# Mutating a minibinder against an Enterococcus disulfide isomerase

The target is a bifunctional disulfide isomerase/thiol-disulfide oxidase from Enterococcus, possibly a single domain of it. The site spans helices and loops, and a 68-residue minibinder lays two helices across it.

Target sequence: MDRSIIKAEKINTVTGILYGNMNAQKKMAEFINVACPYCRQWFNESYDLLENAVKKGQVQRVIKLFDKEKASLQRGNVMHHHITITNGEKALAEIKKIFDSQDEWKNLSLTEVASYATNELGLSLQKDSQIFQKIIDEANEAIIRFVPTIILNGNIFDESIQEAELLSYIKE

Starting binder: QESPEEREKREKKERKRRTREKFVIALELYFIALALEQEANGSKDTTALRKVEAAIMAVAAKADNDVR

Predicted structure:
Amino acid sequence: MDRSIIKAEKINTVTGILYGNMNAQKKMAEFINVACPYCRQWFNESYDLLENAVKKGQVQRVIKLFDKEKASLQRGNVMHHHITITNGEKALAEIKKIFDSQDEWKNLSLTEVASYATNELGLSLQKDSQIFQKIIDEANEAIIRFVPTIILNGNIFDESIQEAELLSYIKE
Amino acid sequence: QESPEEREKREKKERKRRTREKFVIALELYFIALALEQEANGSKDTTALRKVEAAIMAVAAKADNDVR
Repeated sequence: MDRSIIKAEKINTVTGILYGNMNAQKKMAEFINVACPYCRQWFNESYDLLENAVKKGQVQRVIKLFDKEKASLQRGNVMHHHITITNGEKALAEIKKIFDSQDEWKNLSLTEVASYATNELGLSLQKDSQIFQKIIDEANEAIIRFVPTIILNGNIFDESIQEAELLSYIKE
Repeated sequence: QESPEEREKREKKERKRRTREKFVIALELYFIALALEQEANGSKDTTALRKVEAAIMAVAAKADNDVR
């Protein structure tokens, strides 16, 4: 990932799904799309480490569901709008269900994905979609071109980060 | 005066901007149509949804491959 083009100063830590204590020592911004296999890798590989850090008040996750233009990610855009964005614990559980079932819905039509979200995952279409436009605008202003892109305490990385390096950024 | 290279970069940037605008509009229309279908007590006619879905996929086909 070419990190040199990213304008980290354009990235806020209030727009997104807020998971963890508002007074956490650090806030981590995560631009993800739930149709992306590398976002699934990031979510799964970091899950236990981040749950522990959140519980200790070391980090608050700010998960930014990024509606993307790419054809292979359109199904993720549909899923994003079925996630409860106002409750971080509920949202994280819903995202986990979505990632765990990714292989079941990733090749469906968009309308079939909407049905899968409702009928198989028990999710509900969210009426307020303003947050998704704000995330798109933020990503474009910051020149975030890739998912996943994670920003923690000035460090920019993706799913390839090693566990020891992630832990060191949490403890800085 | 703009060089041929500068003009091509500007035109590419403008095309990306227009594609993004079309994408945002098409996606908004899709969720409006989906909400209306649900409000009509699960109407079996998905014609409008599938038309907007086709529009989204057409816009997406023009998107930059650089979108991991």

On the target, the site includes a charged loop (Asp67 to Lys70), a largely nonpolar patch (Val78, His81, Ala114, Leu125) and the start of a helix (Ser109 to Thr111). Nothing here is measured: all structures and effects on binding are computed predictions. Every mutation is in the binder.

## 1. F31S

Phe31, in the binder's first helix, rests against target Val78, His81 and Leu125. The binder with F31S is predicted to underperform the starting design by a wide margin. No reliable bound arrangement emerges, probably because serine is too small and polar to cover this patch. The mutation is dropped.

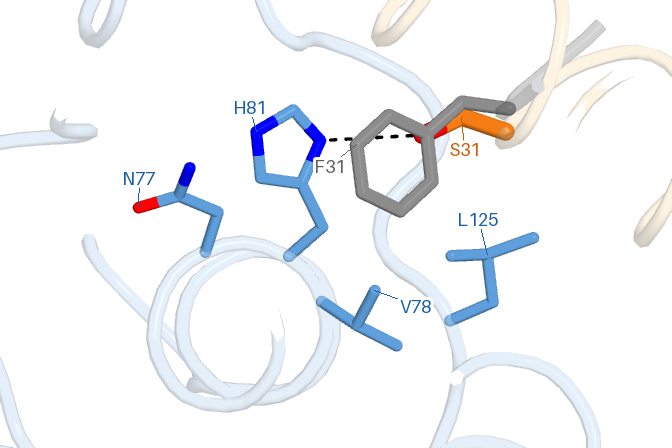
F31S near target Asn77, Val78, His81 and Leu125, with the old side chain gray, the new one orange and target residues blue. Each close-up shows one of several predicted models, with close polar atoms joined by dashes; the description keeps to bonds found in a majority of the models.

## 2. E53Q + D66Y

In the second helix, binder Glu53 touches target Ser109 and hydrogen-bonds to the Leu110 and Thr111 backbone and the Thr111 side chain. Binder Asp66 touches target Phe146. For predicted binding, the pair is highly detrimental and is discarded. The binder cannot be placed with confidence. A helix start generally favors negative charge, so neutralizing Glu53 may contribute.

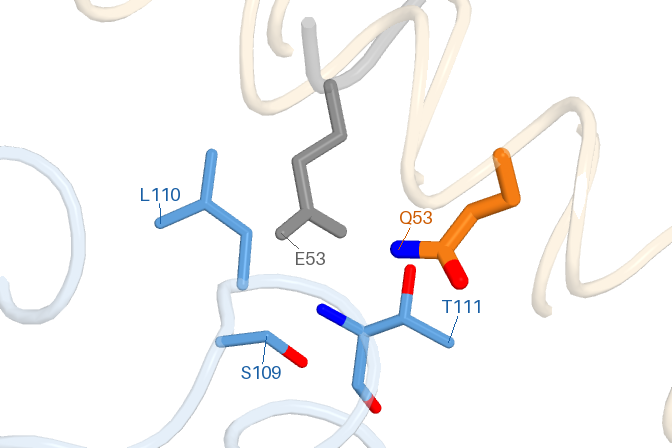
E53Q, overlaid on the earlier pose, beside target Ser109, Leu110 and Thr111.

## 3. R20K

Arg20, in the first helix, lies against target Glu69 and Asn140. R20K does essentially nothing to predicted binding, so arginine stays. Lysine keeps only the Glu69 contact, while binder Gln38 gains one with target Leu125. Retaining a positive charge beside the glutamate may be enough.

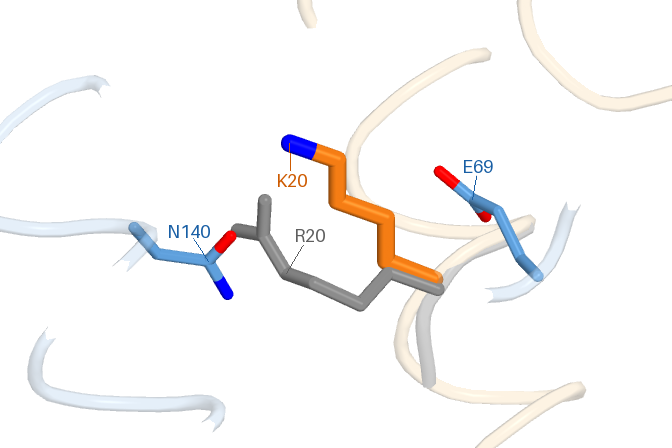
R20K with target Glu69 and Asn140.

## 4. T19I

Thr19, also in the first helix, only grazes target Glu69. Judged against the starting design, the T19I variant's modelled hold is firmer, making it the best design so far. Ile19 has no persistent target contact, so contacts do not explain the gain. Isoleucine may suit the helix better than threonine.

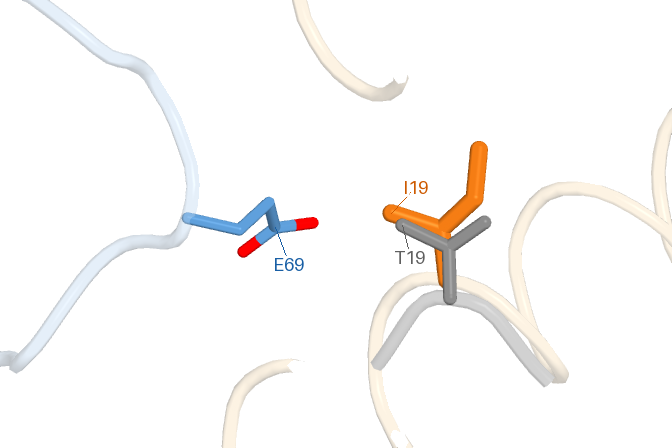
T19I near target Glu69.

## 5. F23E + F31Y

Binder Phe23, in the first helix, lies along target Asp67, Lys68 and Glu69, while binder Phe31 covers the nonpolar patch. With F23E + F31Y, the computed interaction is severely undermined, and neither is kept. No dependable complex is obtained. Glutamate may repel the loop's acids, and tyrosine's hydroxyl may be costly to bury.

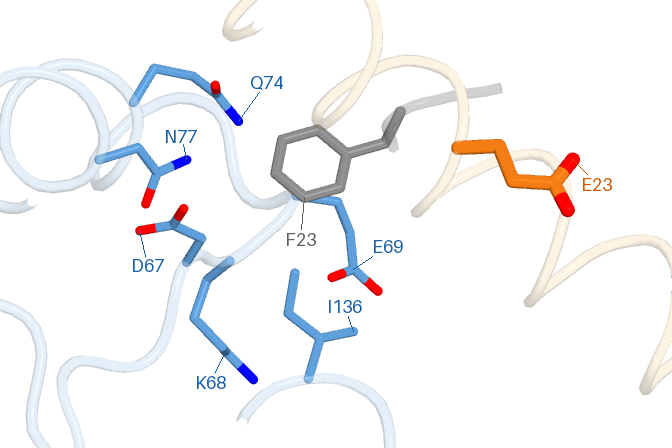
F23E, overlaid on the earlier pose, near target Asp67, Lys68 and Glu69.

## 6. F23Y + L34Y

Binder Phe23 meets the charged loop, and Leu34, further along the same helix, contacts target Ala114 and Leu125. Once both become tyrosine, the binder is expected to grip far more loosely than the best design so far. Its placement is uncertain, and the pair is rejected. Either added hydroxyl, or the extra bulk at position 34, could disturb the fit.

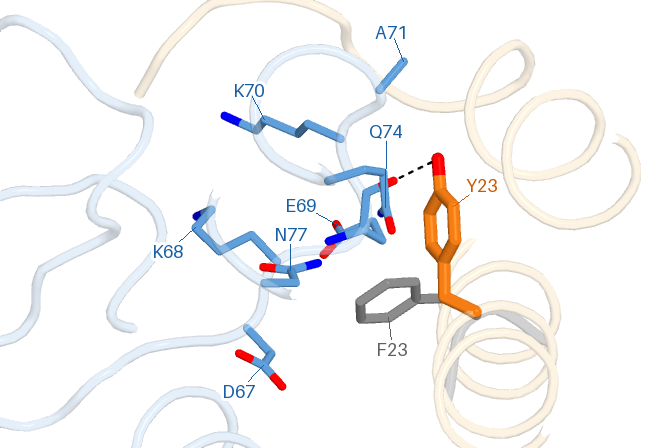
F23Y beside target Asp67 to Ala71, Gln74 and Asn77.

## 7. K16R + N41G

Binder Lys16, in the first helix, sits near the like-charged target Arg145, while binder Asn41, in a loop, makes no lasting target contact. The binder with K16R + N41G is predicted to outbind the best design so far, and both are carried forward. Arg16 remains near Arg145 and Gly41 gains no contact, leaving the improvement unexplained at the interface. Glycine might ease the turn between the helices.

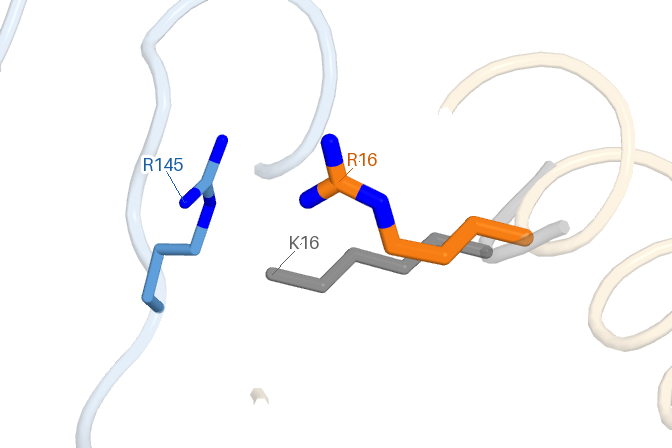
K16R near target Arg145.

## 8. F23E + Q38K

Binder Phe23 covers the charged loop, and Gln38, late in the first helix, touches target Leu125. For modelled binding, the pair is strongly detrimental and is dropped. Glu23 keeps target Glu69 and hydrogen-bonds to Gln74 but loses Asp67 and Lys68. Lys38 keeps target Leu125 and hydrogen-bonds to Thr118. The new bonds apparently cannot replace the ring's broad contact.

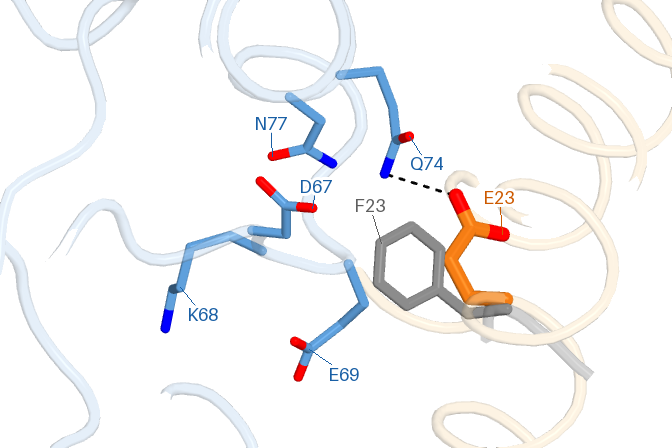
F23E with target Asp67, Lys68, Glu69, Gln74 and Asn77.

## 9. A35L

Ala35, in the first helix, just brushes target Leu125. Relative to the best design so far, A35L leaves predicted binding essentially unchanged and is not adopted. Leucine reaches target Leu125 and Lys127, and binder Arg20 gains a hydrogen bond to target Asn140. These additions may be too exposed to matter.

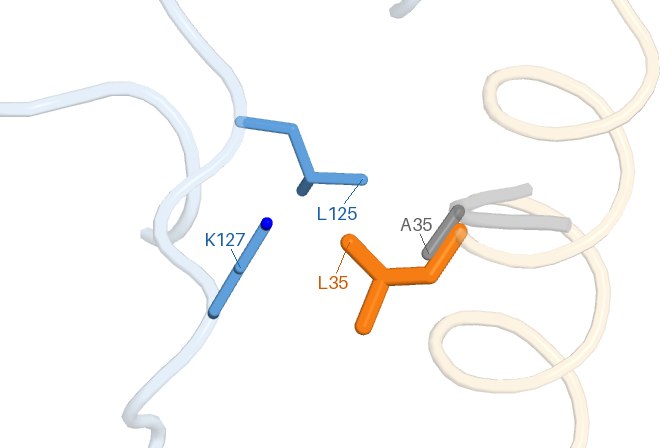
A35L with target Leu125 and Lys127.

## 10. E37H + R68Q

In the best design so far, neither first-helix Glu37 nor terminal Arg68 touches the target consistently, although Arg68 does in the starting design. The E37H + R68Q variant's predicted hold is firmer, and both mutations are kept. Neither new residue settles on the target. Elsewhere, binder Thr46 and Leu49 now meet target Thr111, and binder Met57 meets target Leu110, whose backbone loses its bond to binder Glu53. A small shift in seating may explain the gain, which cannot be assigned to either mutation.

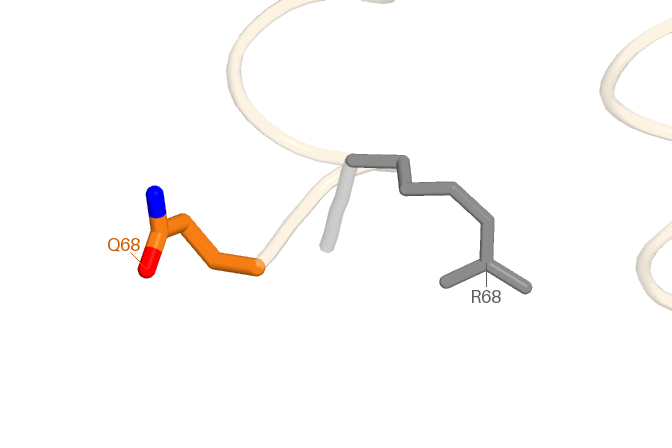
R68Q, with the old binder overlaid on the new pose and no target residue close enough to draw.

## 11. L34M + E53D

Binder Leu34 contacts target Ala114 and Leu125, while binder Glu53 hydrogen-bonds to target Thr111. Due to L34M + E53D, the computed interaction is greatly undermined, and the pair is discarded. Met34 keeps both partners and Asp53 still bonds to the helix start, but binder Arg20 and Leu27 lose target Glu69 and Asn77, respectively. The shorter aspartate may pull the binder out of position, though methionine could also be responsible.

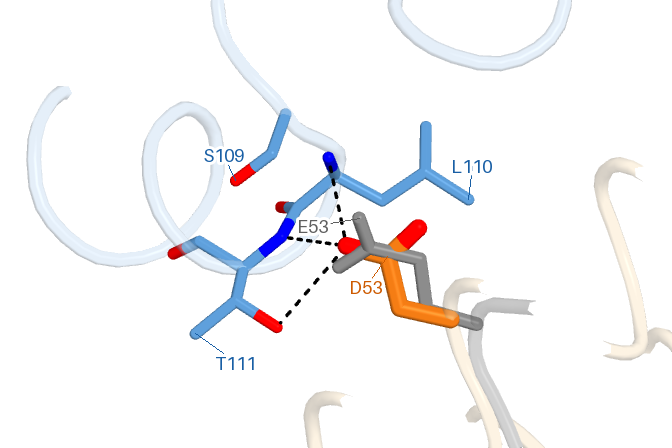
E53D beside target Ser109, Leu110 and Thr111.

## 12. F23E + M57E

Binder Phe23 lies on the charged loop, and Met57, in the second helix, touches target Gln74 and Leu110. Once both become glutamate, the binder is expected to grip much more loosely, so neither is retained. No trustworthy pose results. Replacing two nonpolar contacts with charges plausibly makes shedding water more costly.

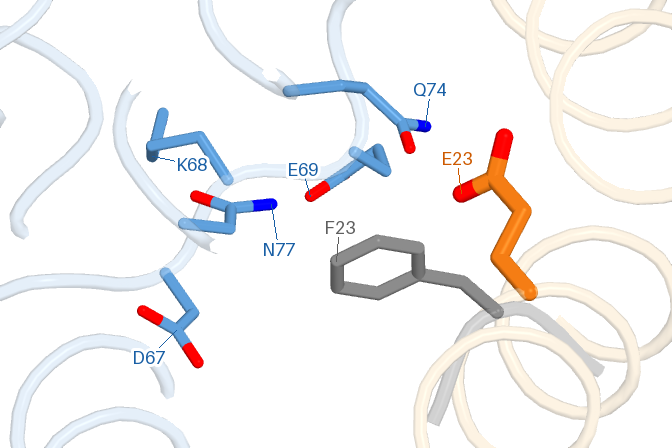
F23E near target Asp67, Lys68, Glu69, Gln74 and Asn77.

## 13. F31N + A60G

Binder Phe31 covers target Val78, His81 and Leu125, while Ala60, in the binder's second helix, sits against target Ala71 and Gln74. The variant is predicted to fall far short of the best design so far and is dropped. Asn31 hydrogen-bonds to target His81 but loses both aliphatic partners, and Gly60 only skims the surface. Lost nonpolar contact is a likely cause, and glycine may also loosen the helix.

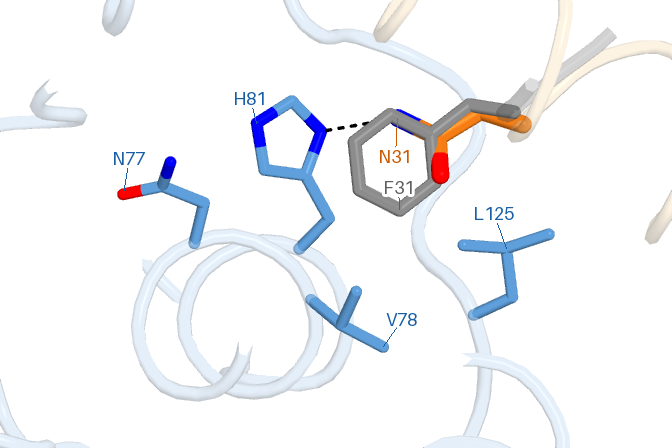
F31N with target Asn77, Val78, His81 and Leu125.

## 14. Y30L + L34I

Tyr30, in the first helix, rests on target Leu110 and hydrogen-bonds to the Leu110 and Thr111 backbone and the Thr111 side chain. Binder Leu34 touches target Ala114 and Leu125. For predicted binding, the pair is detrimental and is not kept. Ile34 retains both partners, whereas Leu30 scarcely reaches the target. Losing tyrosine's hydrogen bonds is the more evident explanation, though it is not isolated.

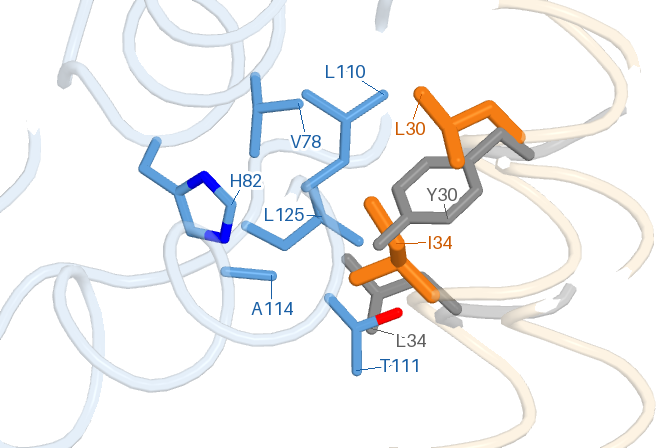
Y30L + L34I with target Val78, His82, Leu110, Thr111, Ala114 and Leu125.

## 15. F23E + A35L

Binder Phe23 spans target Asp67 to Glu69, and binder Ala35 grazes target Leu125. The variant reduces modelled binding relative to the best design so far and is rejected. Glu23 again hydrogen-bonds to target Gln74 while losing Asp67 and Lys68, and Leu35 contacts target Leu125. Since A35L alone is neutral in an earlier design, F23E probably causes the loss.

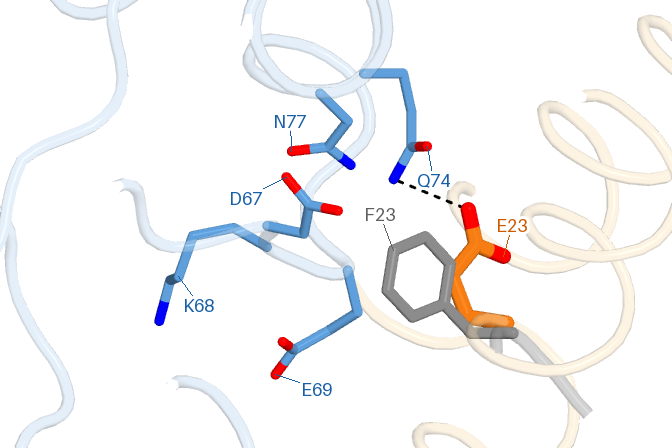
F23E beside target Asp67, Lys68, Glu69, Gln74 and Asn77.

## 16. R20G + L49I

Binder Arg20 touches target Glu69 and Asn140, and Leu49, in the binder's second helix, touches target Thr111. Judged against the best design so far, the variant's computed hold is looser, and it is set aside. Gly20 hardly reaches target Glu69, while Ile49 keeps its partner. Unlike lysine, glycine removes both reach and charge, which may account for the decline.

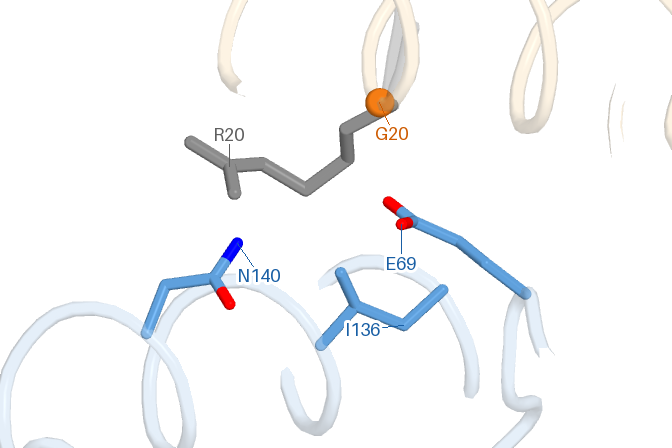
R20G near target Glu69, Ile136 and Asn140.

## 17. F23L + E53F

Binder Phe23 contacts the charged loop, and binder Glu53 bonds to target Thr111. With F23L + E53F, the predicted interaction is heavily undermined, and both are discarded. The binder's position is unresolved. Phenylalanine cannot reproduce glutamate's hydrogen bonds, and leucine may cover less of the loop.

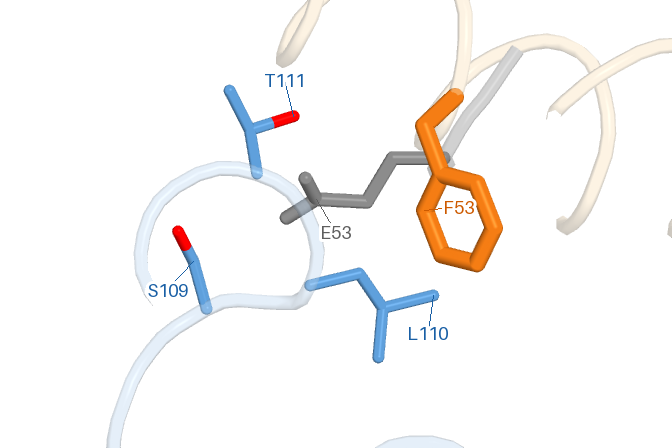
E53F, overlaid on the earlier pose, beside target Ser109, Leu110 and Thr111.

## The final design and what the target favors

The best design overall is variant 10, carrying K16R + T19I + E37H + N41G + R68Q. It is predicted to bind far better than the starting design, with a confidently modelled interface.

Final binder: QESPEEREKREKKERRRRIREKFVIALELYFIALALHQEAGGSKDTTALRKVEAAIMAVAAKADNDVQ

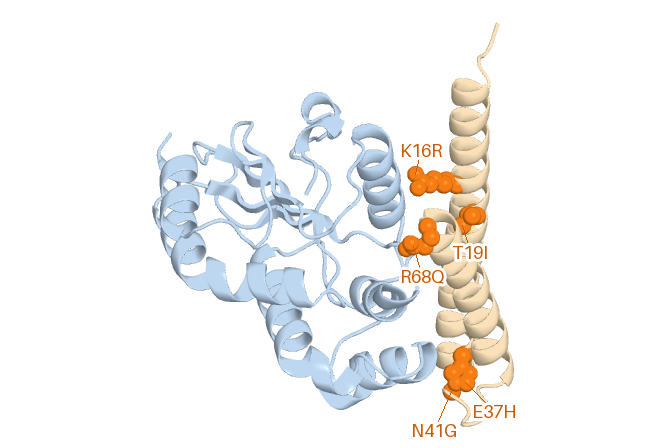
The final complex, with the target pale blue, the binder pale orange and side chains that differ from the start as orange spheres.

The predictions favor a large nonpolar side chain at binder position 31, where phenylalanine covers target Val78, His81 and Leu125. They also favor binder Phe23 along the charged loop, and binder Tyr30 and Glu53 hydrogen-bonding to the helix start around target Thr111, although this evidence comes from paired mutations. Binder Leu27, Leu34, Met57 and Ala60 supply the surrounding nonpolar contact, and a long, positive side chain appears to suit position 20.

The changes to avoid, by these predictions, are small polar residues at 31, glutamate at 23 and probably any shortening or neutralizing of Glu53. New hydrogen bonds do not rescue variants that lose an aromatic contact. The predicted gains all come from positions with little direct target contact, which favors preserving the central interface and varying the residues around it.